# Designing a minibinder against a cyclic pyranopterin monophosphate synthase-like protein

The target is a cyclic pyranopterin monophosphate synthase-like protein from Schistocerca americana, possibly a single domain of it.

Target sequence: MVNVGSKLVTERTATARAKVFVGPELMKHIRENCLKVLSVARLAGIVGSKQTSSLIPLCHNISLSSVAVDIELDSALNCVIITGTAKCRGQMGMEMEALAAVSVSALTVYDMCKAVALNLMAVVMS

Starting 64-residue binder: NPKEKTPTRRVVLRLSLDDDEDDPDSPYAVTIEIEWVTPEERADEVEAAHRRMFQDAADRVRAR

Here is the predicted structure of the unmutated complex.
Amino acid sequence: MVNVGSKLVTERTATARAKVFVGPELMKHIRENCLKVLSVARLAGIVGSKQTSSLIPLCHNISLSSVAVDIELDSALNCVIITGTAKCRGQMGMEMEALAAVSVSALTVYDMCKAVALNLMAVVMS
Amino acid sequence: NPKEKTPTRRVVLRLSLDDDEDDPDSPYAVTIEIEWVTPEERADEVEAAHRRMFQDAADRVRAR
């Protein structure tokens, strides 16, 4: 009992990480549109993590959770690295919130790459 | 503790931006790896729940 800042019903932290591997052409585009890609994917991950708590049961005192999503680009590996951290004062769903955050964030990056690839192909073909 | 003995769980999903979803050498291949650490007693339960959620979400994105 050394964590006096943490109550006996304590904050719990779960971390998950997603790596999205793309080709060098897509990575170049992601870097060139970095602010948009990162902000959209980060927000989507945070919103997606809240799906598991879309309803607050009236018969439950469900602790509010906080979710952070951090996204980095690794140009050497052509990889988007997404780290999701969930903190809550309960047990259930902590790992699932972090997993949902990075999963939705990663799929959002994929979806944005899909849109970009279609535009790049259209320009080349025109 | 600088050493973590709790096993890391991992899910890998391969996606494509064109019609050839199964070609890992495609220039349009996208691979998503997701890793996490969870207590051993809950590890299988968490992995099963995540795989279900992740596959469902991936299917929706592919369909768009």
């Amino acid at each position: 009992m050394v964590n006096v800042g943490s109550k006996l019903v304590t904050e719990r932290t779960a971390t998950a990480r997603a790596k999205v591997f793309v080709g060098p052409e897509l990575m170049k585009h992601i870097r060139e549109n970095c602010l948009k890609v990162l902000s959209v994917a980060r927000l989507a991950g945070i919103v997606g993590s809240k799906q598991t708590s879309s309803l607050i049961p009236l018969c439950h005192n469900i602790s509010l959770s906080s979710v952070a999503v951090d996204i980095e680009l690794d140009s050497a590996l052509n990889c988007v690295i997404i780290t999701g951290t969930a903190k809550c004062r309960g047990q259930m769903g902590m790992e699932m919130e972090a997993l949902a955050a990075v999963s939705v964030s990663a799929l959002t990056v994929y979806d944005m790459c899909k849109a970009v690839a279609l535009n790049l192909m259209a320009v080349v073909m025109s | 503790n600088p050493k973590e003995k709790t096993p890391t769980r991992r899910v890998v999903l391969r996606l494509s931006l064109d019609d050839d979803e199964d070609d890992p050498d495609s220039p349009y291949a996208v691979t998503i790896e997701i890793e996490w650490v969870t207590p051993e007693e809950r590890a299988d339960e968490v992995e099963a729940a995540h795989r279900r959620m992740f596959q469902d979400a991936a299917d929706r994105v592919r369909a768009r």

The site combines a strand edge with a largely nonpolar helical surface. Binder residues Thr31, Glu33 and Glu35 pair through their backbones with the target's Phe21, Lys19 and Arg17. The binder's helix runs along the target from Glu95 to Lys114, and its loops gather around target Tyr110.

All structures and binding effects here are inferred by computation, not observed. Each mutant is made from, and compared with, the template: the best binder so far.

## Mutant 1

Problem. Binder Val61, in the helix, rests against target Tyr110 and Asp111. What does Val61Leu do?

Solution. Computed binding goes down. Leucine trades target Asp111 for Leu107 and makes a backbone hydrogen bond to Lys114, while binder Ala58 loses Leu107. The longer side chain may crowd its neighbor.

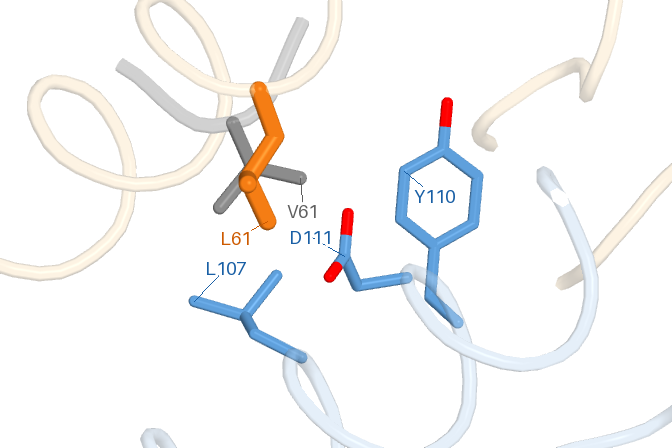
Val61Leu beside target Leu107, Tyr110 and Asp111, with the old side chain gray, the new one orange and target residues blue. Each close-up shows one of several predicted models, with close polar atoms joined by dashes; the text counts only contacts that most of the models share.

## Mutant 2

Problem. The binder's loop residue Leu17 nestles among target Leu26, Tyr110, Cys113, Lys114 and Ala117. How does Leu17Phe fare?

Solution. Computed binding holds steady. The ring touches the same five residues, so either hydrophobic side chain seems to serve.

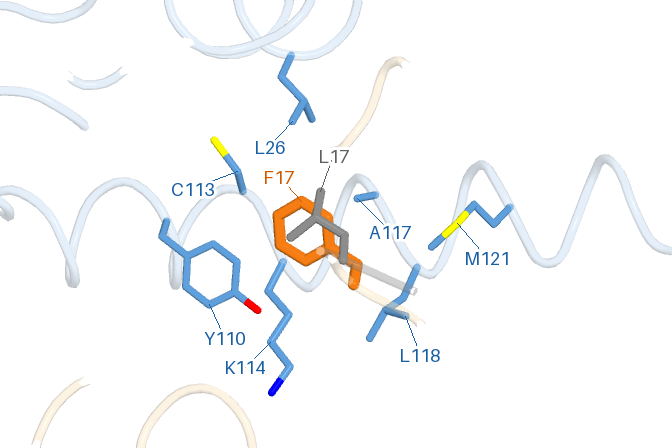
Leu17Phe among target Leu26, Tyr110, Cys113, Lys114 and Ala117.

## Mutant 3

Problem. Binder Trp36 covers target Ala16 and Leu99, Thr38 grazes Glu95, and the backbone of Arg62 hydrogen-bonds to Lys114. What follows from Trp36Phe, Thr38Val and Arg62Lys?

Solution. Computed binding is essentially unchanged. Phe36 keeps both partners, Val38 settles against target Glu95, and Lys62 adds Tyr110, though binder Arg64 loses its bond to Lys114. These conservative swaps largely preserve the contacts.

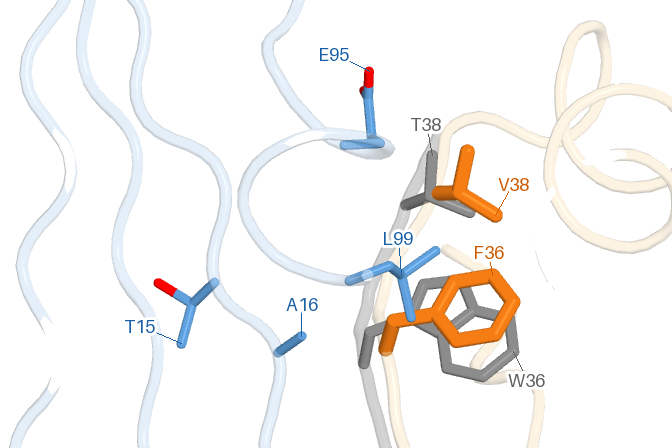
Trp36Phe and Thr38Val near target Ala16, Glu95 and Leu99.

## Mutant 4

Problem. In the binder's loops, Ser16 makes a backbone hydrogen bond to target Tyr110, and Val30 touches Val22 and Tyr110. Helix residue Glu45 has no lasting contact. What do Ser16Asn, Val30Leu and Glu45Ala do?

Solution. Computed binding stays level. Asn16 keeps the bond, Leu30 also reaches target Val20, and Ala45 remains uninvolved. The added packing brings no net benefit.

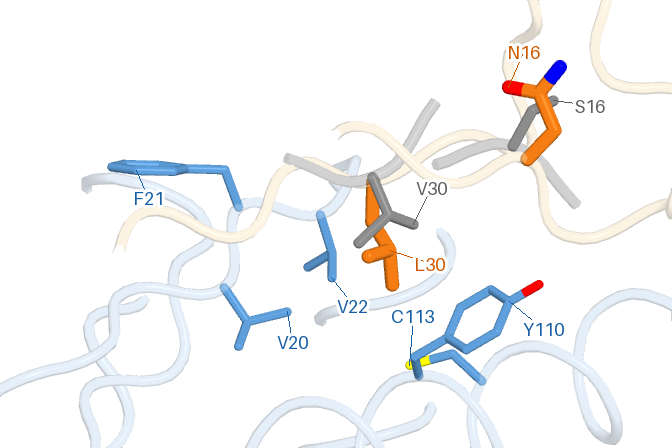
Val30Leu and Ser16Asn near target Val20, Val22 and Tyr110.

## Mutant 5

Problem. On the binder's pairing strand, Ile32 meets target Val20 and Ala106, and Ile34 meets Ala18 and Ser103. Helix residue His50 touches Met96 and Leu99 and hydrogen-bonds to Ser103. What about Ile32Val, Ile34Gln and His50Ile?

Solution. Computed binding goes down sharply. Val32 hardly reaches the target, Gln34 lies against Leu99 and Val102 with a hydrogen bond to Ser103, and Ile50 retains only Leu99. Thinner packing and an amide in greasy surroundings are plausible causes, but their effects are not separated.

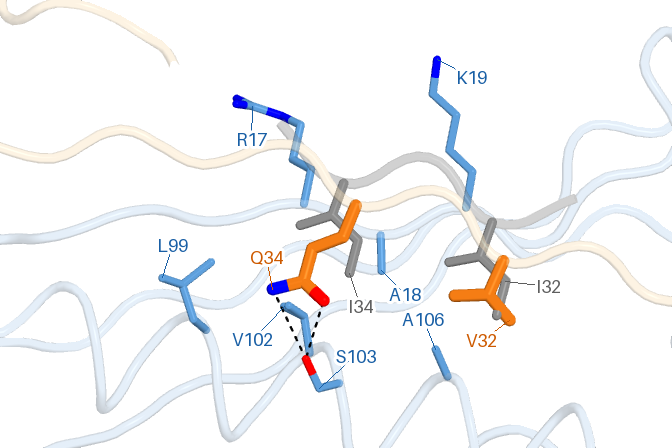
Ile34Gln and Ile32Val near target Ala18, Leu99, Ser103 and Ala106.

## Mutant 6

Problem. Binder Phe54 lies on target Ser103 and Leu107 in the helical surface. How does Phe54Leu compare?

Solution. Computed binding hardly moves. Leucine only brushes those residues, suggesting that this template does not depend on the ring.

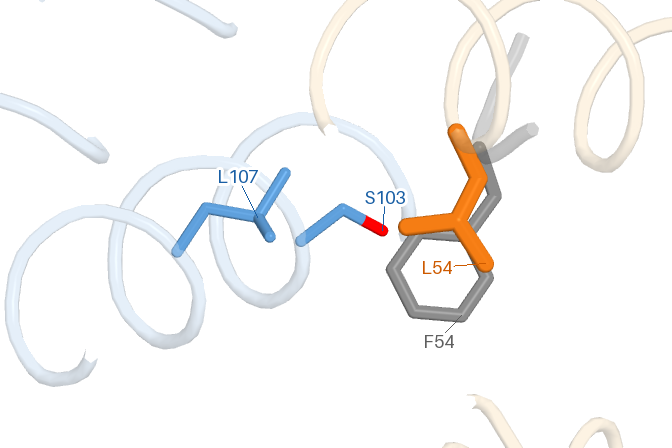
Phe54Leu beside target Ser103 and Leu107.

## Mutant 7

Problem. Leu13, on the binder's first strand, has no persistent target contact. What does Leu13Val do?

Solution. Computed binding stays the same, which fits with valine also lying outside the interface.

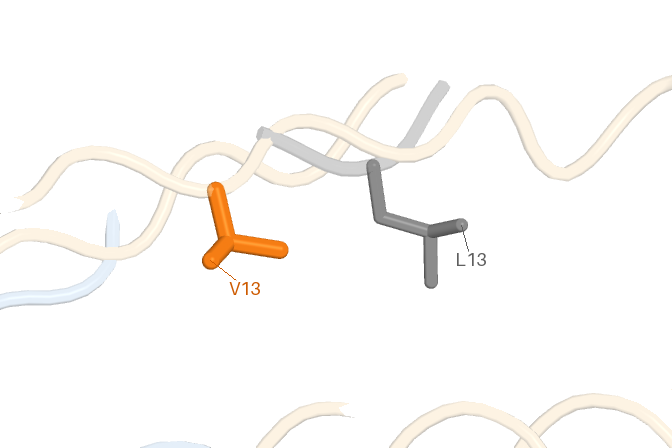
Leu13Val, with the old binder overlaid on the new pose and no target residue near enough to draw.

## Mutant 8

Problem. Binder His50 touches target Met96 and Leu99 and hydrogen-bonds to Ser103. What happens with His50Ile alone?

Solution. Computed binding goes up, and this mutant becomes the template. The binder shifts, placing Ile50 against target Ile56 and Leu99. Binder Asp18 gains a salt bridge to target Lys114, while Leu15 and Ser16 release Tyr110. A branched aliphatic side chain may suit this patch better than polar histidine, though the repositioning could also contribute. The result points toward the strand mutations as the trouble in mutant 5.

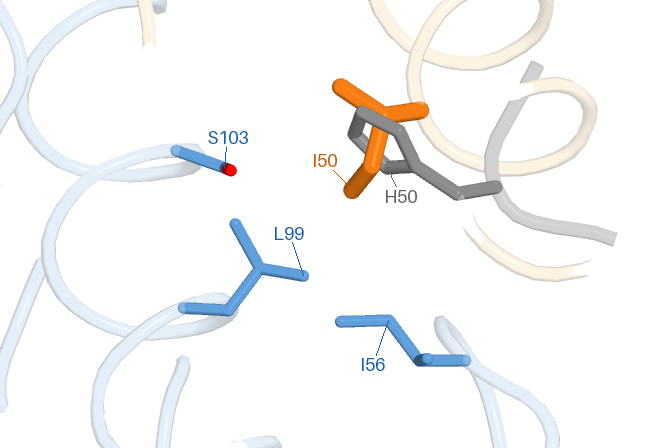
His50Ile near target Ile56, Leu99 and Ser103, with the old binder overlaid on the new pose.

## Mutant 9

Problem. Val37, ending the binder's pairing strand, skims target Glu95 and Met96. What does Val37Pro do?

Solution. Computed binding is about the same. Proline sits against target Glu95 and binder Leu15 regains Tyr110, but the salt bridge from binder Asp18 disappears. Gains and losses may cancel.

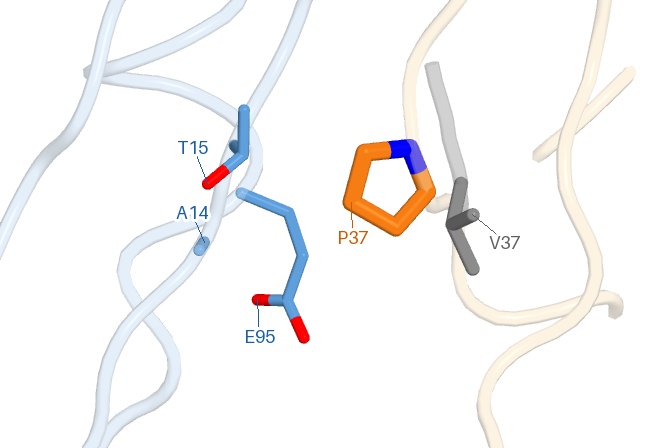
Val37Pro near target Thr15 and Glu95.

## Mutant 10

Problem. Binder Val37 skims target Glu95 and Met96, Glu45 makes no lasting contact, and Ile50 touches Ile56 and Leu99. How do Val37Pro, Glu45Ala and Ile50Phe fare?

Solution. Computed binding goes down steeply, and no reliable complex is predicted, leaving no contacts to interpret. The first two mutations have appeared in neutral mutants, so the bulky Phe50 is a suspect, though unproven.

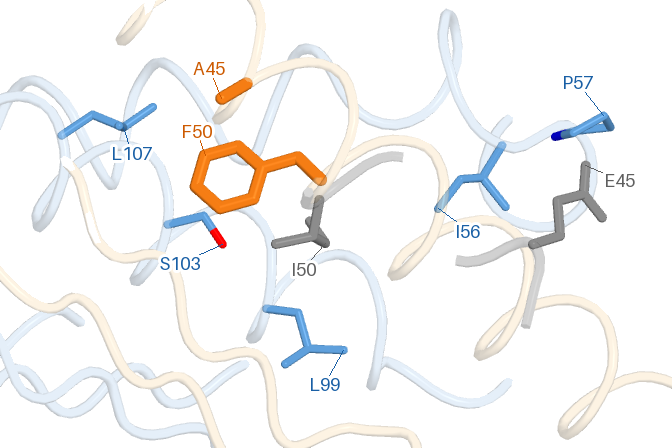
Ile50Phe and Glu45Ala, shown with target Ile56, Leu99 and Ser103.

## Mutant 11

Problem. Binder Ala29, in a loop, lightly touches target Phe21, Val22, Gly23, Leu26 and Lys114. What comes of Ala29Val?

Solution. Computed binding shows no real change. Valine only grazes the first three, so its extra carbons apparently find little to grip.

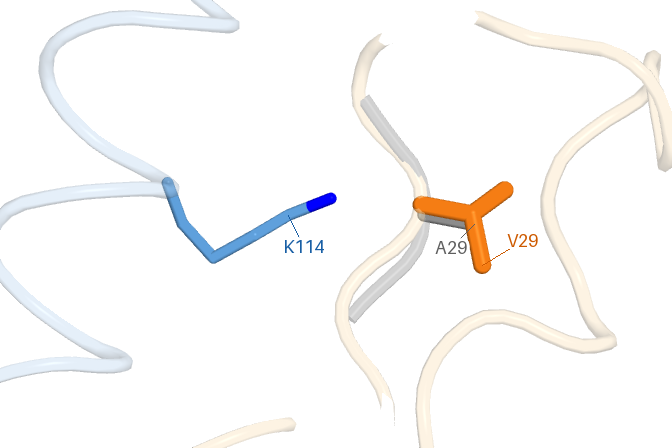
Ala29Val with target Lys114.

## Mutant 12

Problem. Binder Ser16 now lacks a steady partner, Val37 skims target Glu95 and Met96, and Thr38 brushes Met96. What do Ser16Asn, Val37Pro and Thr38Val do?

Solution. Computed binding goes up, and all three enter the template. Pro37 rests on target Glu95 and Val38 on Met96, while the backbones of binder Leu15 and Asn16 hydrogen-bond to target Tyr110. The Asp18 salt bridge from the binder is lost. Closer contact at both ends of the site may explain the gain. Val37Pro alone was neutral, and no single mutation can be credited.

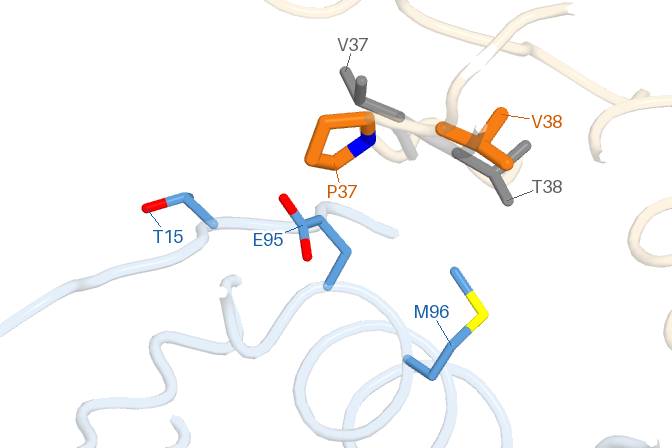
Val37Pro and Thr38Val near target Glu95 and Met96.

## Mutant 13

Problem. Arg62, ending the binder's helix, now just brushes target Tyr110 and Lys114. What does Arg62Lys do?

Solution. Computed binding goes down sharply, although the charge is preserved. Lys62 has no steady contact, binder Val61 and Arg64 both lose target Asp111, and binder Leu15 loses its bond to Tyr110. Arginine may help position the helix end in this template, since the same swap was tolerated within mutant 3.

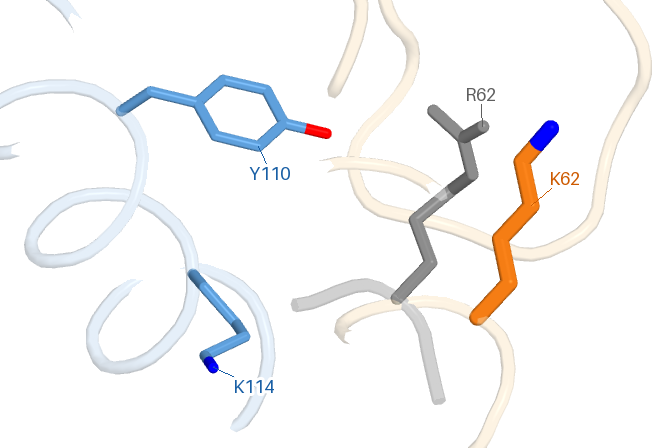
Arg62Lys near target Tyr110 and Lys114.

## Mutant 14

Problem. Binder Trp36 and Ile50 both touch target Leu99, while Arg51 has no stable partner. What follows from Trp36Phe, Ile50Phe and Arg51Lys?

Solution. Computed binding goes down. Both phenylalanines contact target Leu99, Phe50 adds Ser103, and Lys51 stays free. Binder Asn16 and Leu17 lose their backbone bonds to target Tyr110 and Lys114. A ring at 50 may reseat the binder at the loop's expense, but it is not tested alone.

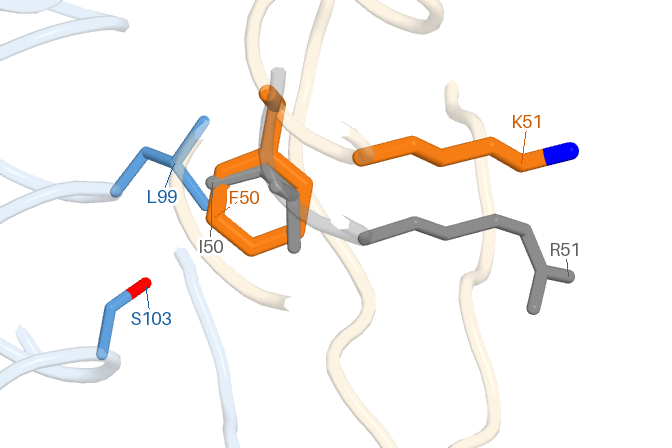
Ile50Phe and Arg51Lys, shown with target Leu99 and Ser103.

## Mutant 15

Problem. Binder Val30 sits against target Val22 and Tyr110. How does Val30Leu fare alone?

Solution. Computed binding goes down by a wide margin. Leucine adds target Cys113, but binder Leu15 loses its bond to Tyr110, Ile32 loses that ring, and Val38 leaves Met96. Leucine was tolerated in mutant 4, so any crowding probably depends on the present pose.

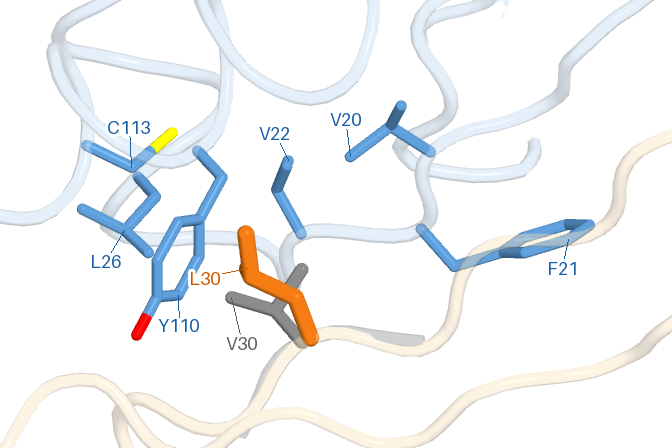
Val30Leu among target Val22, Tyr110 and Cys113.

## Mutant 16

Problem. Binder Leu13 still sits apart from the target. What does Leu13Phe do?

Solution. Computed binding remains level. The ring also finds no partner. A few contacts lapse elsewhere, including binder Asn16's bond to target Tyr110, so losing that bond is not always costly.

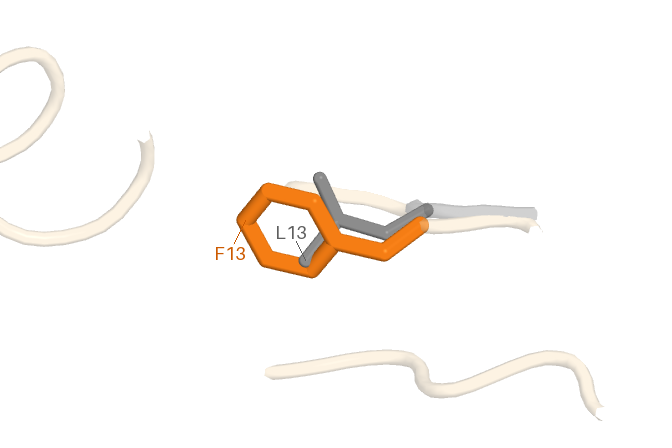
Leu13Phe, with no target residue near enough to draw.

## Mutant 17

Problem. Binder Leu15 lies on target Tyr110 and bonds to it through the backbone, Asp18 grazes Met121, and Ile50 touches Leu99. What about Leu15Asn, Asp18Tyr and Ile50Phe?

Solution. Computed binding goes down heavily. Tyr18 rests on target Met121 and Phe50 adds Ser103. Asn15 still touches target Tyr110, but both it and Asn16 lose their bonds there. A more polar position 15 or the ring at 50 could be responsible.

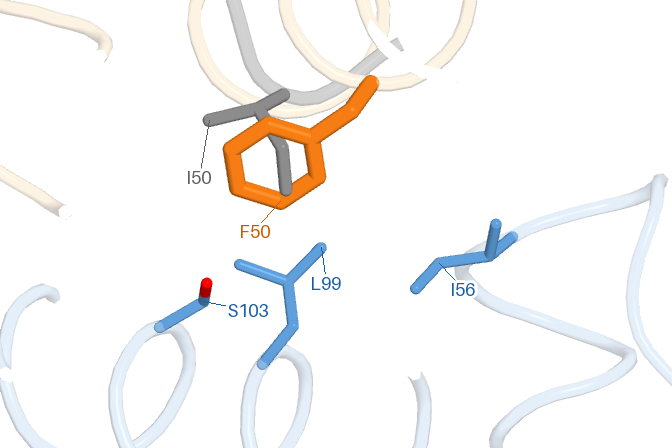
Ile50Phe near target Ile56, Leu99 and Ser103.

## What the target wants

The best design is mutant 12, carrying Ser16Asn, Val37Pro, Thr38Val and His50Ile. Its interface is confidently modelled, and its computed binding exceeds the starting binder's.

Final sequence: NPKEKTPTRRVVLRLNLDDDEDDPDSPYAVTIEIEWPVPEERADEVEAAIRRMFQDAADRVRAR

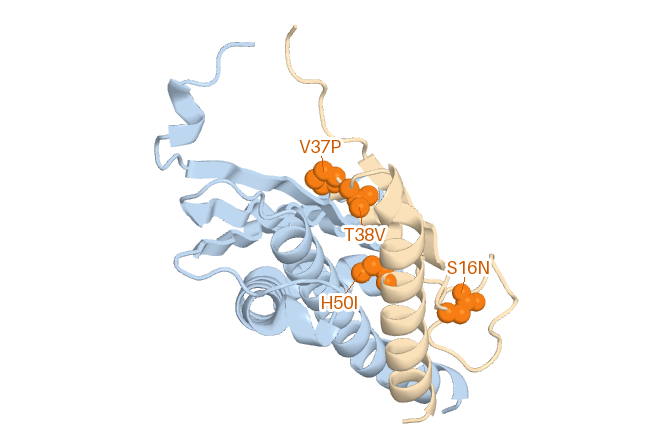
The final complex, with the target pale blue, the binder pale orange and the changed side chains as orange spheres.

The predictions favor a binder that pairs residues 31, 33 and 35 with the target's strand edge and covers the neighboring helices with fitted nonpolar side chains. Isoleucine is preferred at binder 50, against target Leu99, with Pro37 and Val38 nearby on Glu95 and Met96. Binder Met53, Phe54 and Ala57 cover target Leu107.

Target Tyr110 is the hub, meeting binder Leu15, Val30, Ile32 and Val61 and the backbone at 15 and 16. Beside it, the predictions favor a large hydrophobe at binder 17, keeping Arg62, and a salt bridge from Arg64 to target Asp111.

They disfavor leucine at binder 61 and, in the final template, leucine at 30 or lysine at 62. Phenylalanine at 50 appears only in combinations that fare worse, and shrinking Ile32 while making Ile34 polar also looks risky. Binder positions 13 and 29 tolerate the swaps tried without offering a predicted gain.